The target is a phosphoglycerate mutase family protein from Limosilactobacillus coleohominis.

Target sequence: MITMAKLYLVRHGETFLNKLGRMQGQIDSFLTLRGHAQAHQVGKSMQDINFTKIFSSDLGRAVQTTRDIIEELHLENLPYITNSDIREVNFGSFDGLPCDDVWSMITRSTPYEDQNDIIKHGGMEEVRSLMLTKDENKYAESYREITDRWKHFVHRLEPLREADNVLIVSHGTFIRTISEYYGANVAGKDNVPLNGGVTIFNMNQSIVSLKKYNVLLK

Starting minibinder sequence: KEKFSEEEKKEALKKVRKALKKIVKRYLRFGIPEDEIEEQIRLQTINLLEDQVEENPSLEFDEKDVKDVAKDGVKAYYKFKKEEEKK

Here is the predicted structure of the unmutated complex.
């Protein structure tokens, strides 16, 4: 079997807006004490990985998580680059609103009961399409916009050596969306990306394939 | 490892084929380019076989196993695609 470069995508640690149950796309909040602990713990779980490159979303919660992982693993000597292509999905006018209210508004006049029901029947593409339709200002991202910026980010990673292990700190809905794009089953409560959860891709030349989705490493 | 049961290998390959079939069916719903599909299936076959070795380190798979499983995955993909085009 061939050796391939590996991308380790980590969802940032818990934030105050996560704890309050509010939509958090382009808006931001600090990590909680638990969020910092999660970042250190996921760092410890990756201590046997020889990371060669570090990227994160430029949103503060991803930067805070990344700095905690760097501290835990003593990776201060590696270059660390932030990149807006791996930001959380833009939720448009729904940013900052209570999650329960948002999903009630989005599912009204549809056959769906909640976000998970939408994903089960129509995937992440249907969720994005419905959110965009209900967003009066039309700022919410489409599925294609998300997958396109992921592809742009992948091109910026090139060239990678077969021995490269890349740490990438990003966001829950973004990771869920691109994982489904590569064939993951992301439907259901058990398949929501965990804070500190790790998703692993192999990369061979320009081709990315999903190896593991949303695992807690030991 | 030298005592691997032929039955354990057959069961592992059966699990991989089943999982691969589900994955390739999902590729029809996503925007993976047509010219990448066969390579995506080959890489997924390798990933799934590696998962089996992680669960049972005595399992051994060779290049023929990869080719045979991937070939079946490609065949399943185009079968599903043909069925979808009839709608």

All structures and effects described here are predictions from a structural model, plausible but not verified by experiment.

## Design 1: F30R

Carrying F30R, the binder is predicted to bind better than the starting design. Binder F30 sits in a loop and rests against target E180 and Y181. Arginine keeps both contacts and adds a salt bridge to E180, while binder Y27 and L43 gain contacts with target Y182 and N204, respectively. A hydrophobic ring is probably a poor match for a spot beside an acidic side chain. This design becomes the current lead.

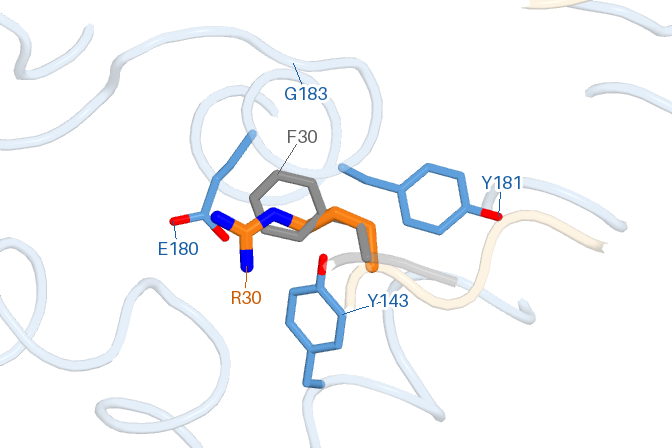
F30R, with the old side chain in gray, the new one in orange, and target Y143, E180, Y181 and G183 in blue. Each close-up shows one of several predicted models, with close polar atoms joined by dashes; only those that persist from model to model count as bonds in the text.

## Design 2: Q40N

Think of Q40N as a large downgrade to predicted binding from the current lead. In the binder's second helix, Q40 lies against target Y182 and hydrogen bonds to the backbone of strand residue V208. With asparagine, the model cannot place the binder reliably. The amide is retained but sits one carbon closer to the helix, likely too far from the strand. Q40 stays.

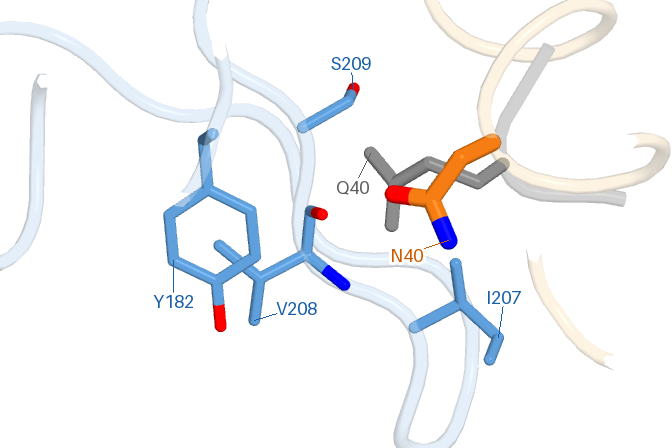
Q40N beside target Y182, I207, V208 and S209.

## Design 3: Q44A

Q44A yields a binder expected to grip the target far less firmly than the current lead. Binder Q44, one turn along from Q40, hydrogen bonds to the backbone of target L210. Alanine has no side-chain group to make that bond, and no dependable bound structure emerges, suggesting that the glutamine helps anchor the helix. The mutation is dropped.

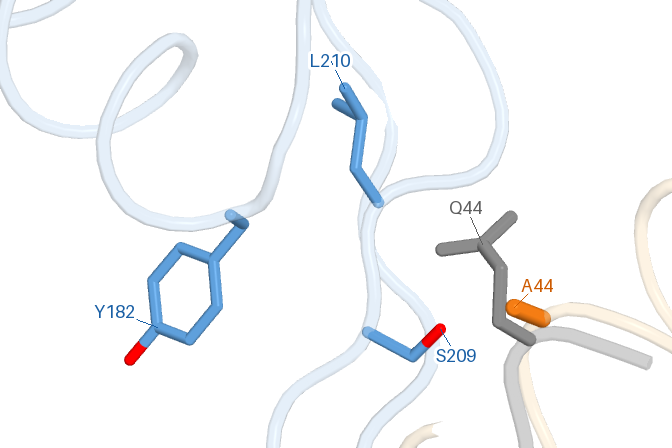
Q44A with target Y182, S209 and L210.

## Design 4: L43V

With L43V, the binder is greatly impaired in modelled binding relative to the current lead. Binder L43, in the second helix, nestles against target N204 and I207. With valine, the binding arrangement becomes uncertain. This shorter, beta-branched side chain may fall short of those residues, and it is also less at home in a helix. L43 is kept.

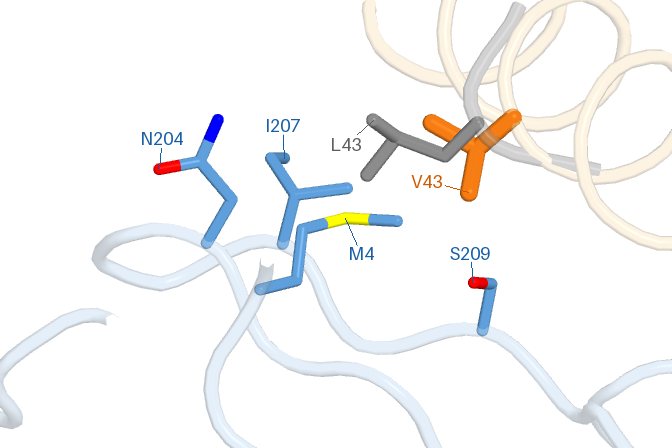
L43V near target M4, N204, I207 and S209.

## Design 5: N47W

N47W amounts to a severe downgrade from the current lead in computed binding. From the second helix, binder N47 hydrogen bonds to target N202, S209 and the L210 backbone, and touches K211. The tryptophan variant has no convincing docked position, plausibly because its large ring does not fit between the helix and the target's strands. The lead is unchanged.

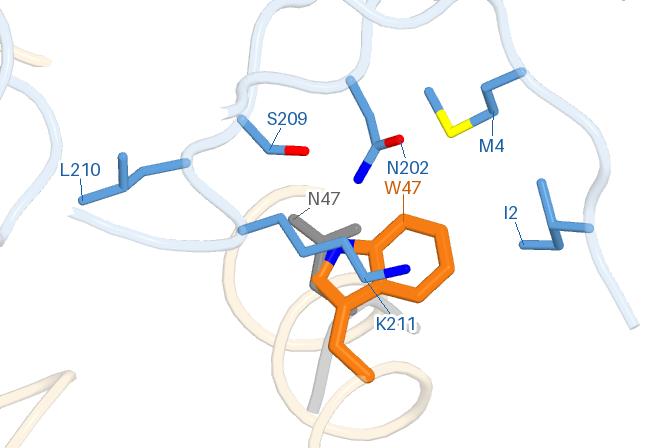
N47W among target I2, M4, N202, S209, L210 and K211.

## Design 6: Q44F

Q44F gives a binder predicted to hold the target less firmly than the current lead. The side-chain hydrogen bond to the target L210 backbone disappears, and F44 instead bonds to target S209 through its own backbone. Binder I23, E39 and L43 pick up contacts, while binder Y27 loses target G183. These gains apparently do not replace the glutamine's bond, and the mutation is set aside.

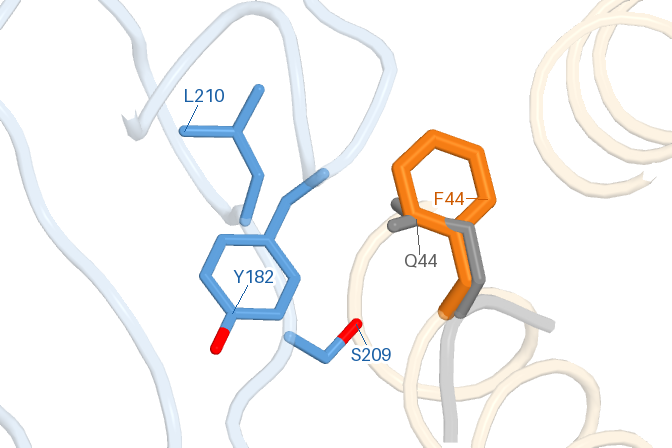
Q44F next to target Y182, S209 and L210.

## Design 7: R30G

Carrying R30G, the binder is greatly improved in predicted binding over the current lead. The loop arginine's salt bridge to target E180 and its packing against E180 and Y181 give way to a glycine that only grazes target Y143 and Y181. Elsewhere, binder I23 meets target G183, binder L43 meets target M4, and the backbone of binder N47 bonds to target K211, while binder E36 leaves target I207.

The contacts at position 30 do not explain the gain. Glycine allows backbone angles that strain other residues, so it may relax the loop and let both helices settle better. This design becomes the current lead.

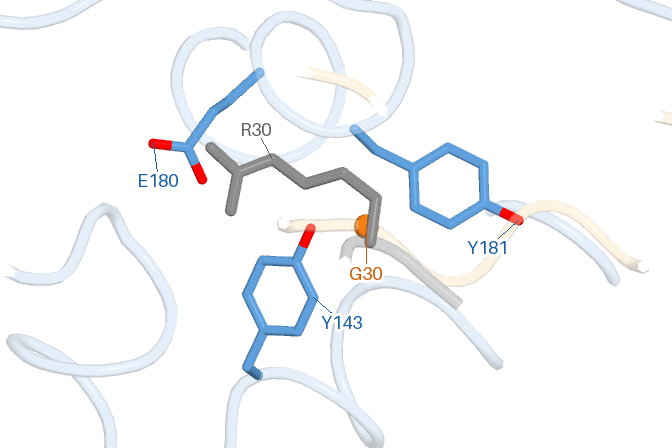
R30G with target Y143, E180 and Y181.

## Design 8: Q40W

Think of Q40W as a major downgrade to expected binding from the current lead. Binder Q40 bonds to the backbone of target V208, whereas tryptophan leaves the model without a trustworthy complex. A bulky, rigid ring probably cannot put a hydrogen-bonding group where glutamine does. The mutation is discarded.

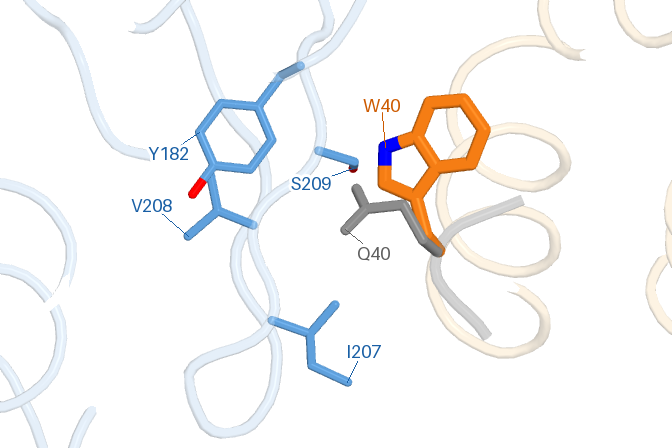
Q40W near target Y182, I207, V208 and S209.

## Design 9: E50Y

E50Y yields a binder modelled to grip far less firmly than the current lead. Binder E50, in the second helix, touches target M1 and forms a salt bridge with K211. Tyrosine keeps only the M1 contact. The backbone bond from binder N47 to target K211 also goes, although binder E36 regains target I207. The negative charge facing the lysine seems to be what matters, and E50 stays.

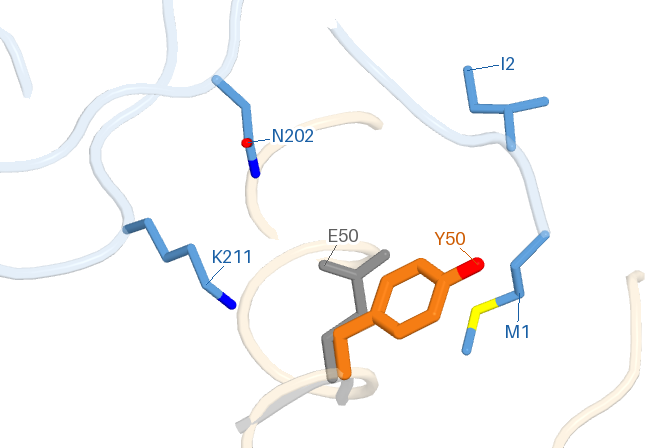
E50Y beside target M1, I2, N202 and K211.

## Design 10: Q44F

Carrying Q44F, this time alongside G30, the binder is strongly impaired in computed binding relative to the current lead. The ring leans on target L210 but cannot hydrogen bond to its backbone as glutamine does. Binder N47 trades its backbone bond to target K211 for simple packing, and binder E36 touches target I207. In both backgrounds, the polar bond appears to be worth more than anything the ring brings. Q44 is retained.

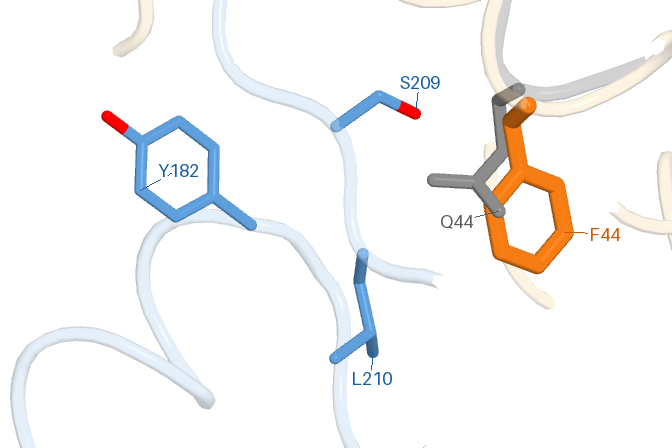
Q44F in the G30 binder, with target Y182, S209 and L210.

## Design 11: Q40T

Think of Q40T as a predicted downgrade to binding from the current lead. Threonine loses the hydrogen bond to the target V208 backbone and only brushes I207, V208 and S209, while binder E36 gains contact with target I207. Together with asparagine and tryptophan, this suggests that the position needs glutamine's combination of reach and a slim polar tip. The mutation is not kept.

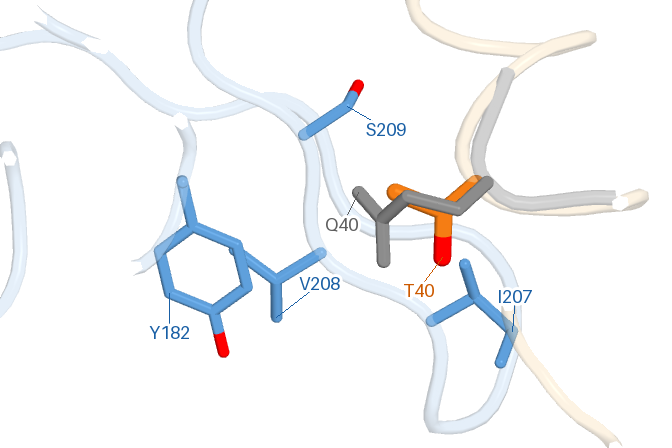
Q40T with target Y182, I207, V208 and S209.

## Design 12: E39L

E39L produces a binder expected to hold the target much less firmly than the current lead. At this second-helix position, glutamate and leucine both lie against target I207, so the local contact does not explain the drop. However, binder L43 exchanges target M4 and N204 for S209, and binder I23 loses target G183, which may reflect a less favorable seating of the helices. E39 stays.

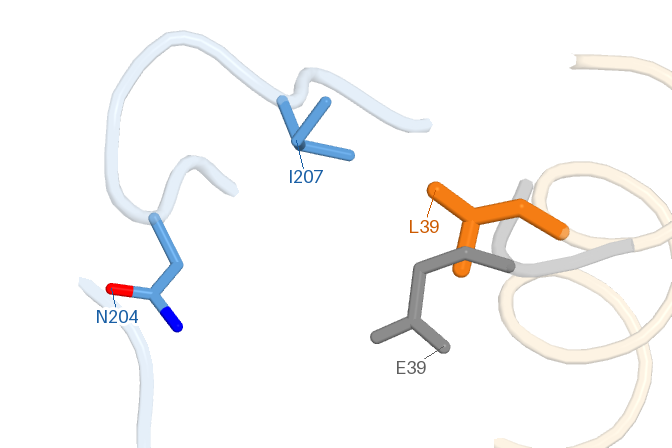
E39L next to target N204 and I207.

## Design 13: N47V

Carrying N47V, the binder is about unchanged in predicted binding relative to the current lead. The hydrogen bonds to target N202, S209, L210 and K211 are replaced by packing against N202 and K211. Binder Q40 gains a bond to target S209, and binder I46 reaches target M4. Binder I23 and R26 each lose a contact, and binder E50 loses its salt bridge. Given the tryptophan result, compact size may matter more here than polarity. With no clear gain, the lead keeps N47.

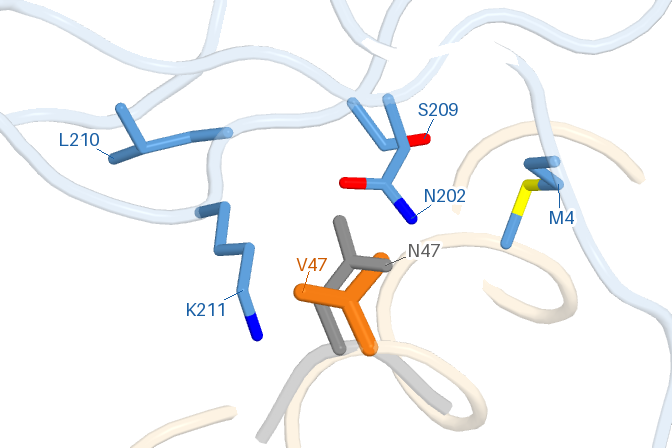
N47V among target M4, N202, S209, L210 and K211.

## Design 14: R26F

R26F is a downgrade from the current lead in modelled binding. In the binder's first helix, R26 lies along the target loop of G183, A184 and N185 and hydrogen bonds to the G183 backbone. Phenylalanine touches target E180 and G183 but has no side-chain donor, a likely cause of the decline. Binder Y27 and N47 also lose contacts, though binder I32 gains target Y182. R26 is kept.

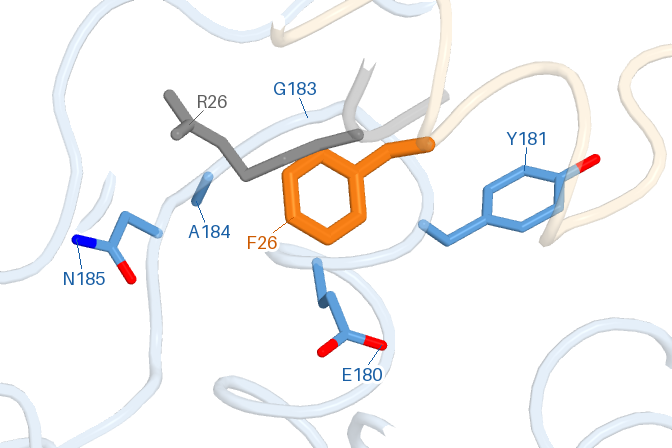
R26F near target E180, Y181, G183, A184 and N185.

## Design 15: D51W

D51W yields a binder predicted to grip far less firmly than the current lead. Binder D51, in the second helix, forms salt bridges with target K211 and K212, whereas tryptophan merely rests on K212. Binder L43 slips from target N204 and I207 to S209, and binder I23 loses target G183. New polar contacts from binder R26 and R29 do not appear to offset the lost charge pairing and packing. The mutation is dropped.

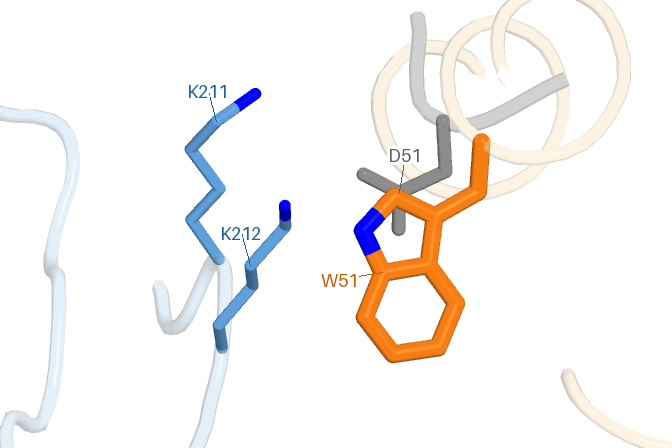
D51W beside target K211 and K212.

## The best design and what the target wants

Design 7 is the best overall and is predicted to bind far better than the start. Its only net mutation is F30G, reached through F30R.

Final sequence: KEKFSEEEKKEALKKVRKALKKIVKRYLRGGIPEDEIEEQIRLQTINLLEDQVEENPSLEFDEKDVKDVAKDGVKAYYKFKKEEEKK

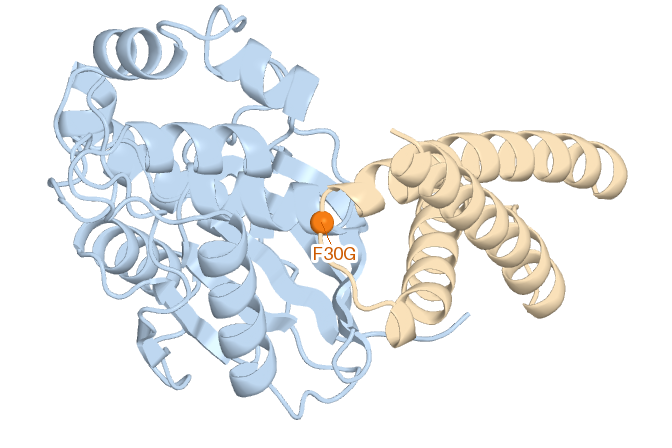
The final complex, with the target in pale blue, the binder in pale orange and the F30G site marked by orange spheres.

The predictions favor a helix laid along target residues I207 to K212, with glutamines at binder positions 40 and 44 bonding to the backbone of target V208 and L210. They favor leucine at 43 against target M4, N204 and I207, and a compact residue at 47, either asparagine or valine. Acidic residues at 50 and 51 suit target K211 and K212, and glutamate is preferred to leucine at 39 for less clear reasons.

Outside that helix, the predictions favor arginine at binder position 26 to bond with the target G183 backbone, and glycine at loop position 30, even over an arginine that makes a salt bridge. They argue against shortening the side chains at 40, 43 or 44, and against replacing polar interface residues with aromatic rings, which lowers expected binding wherever it is tried.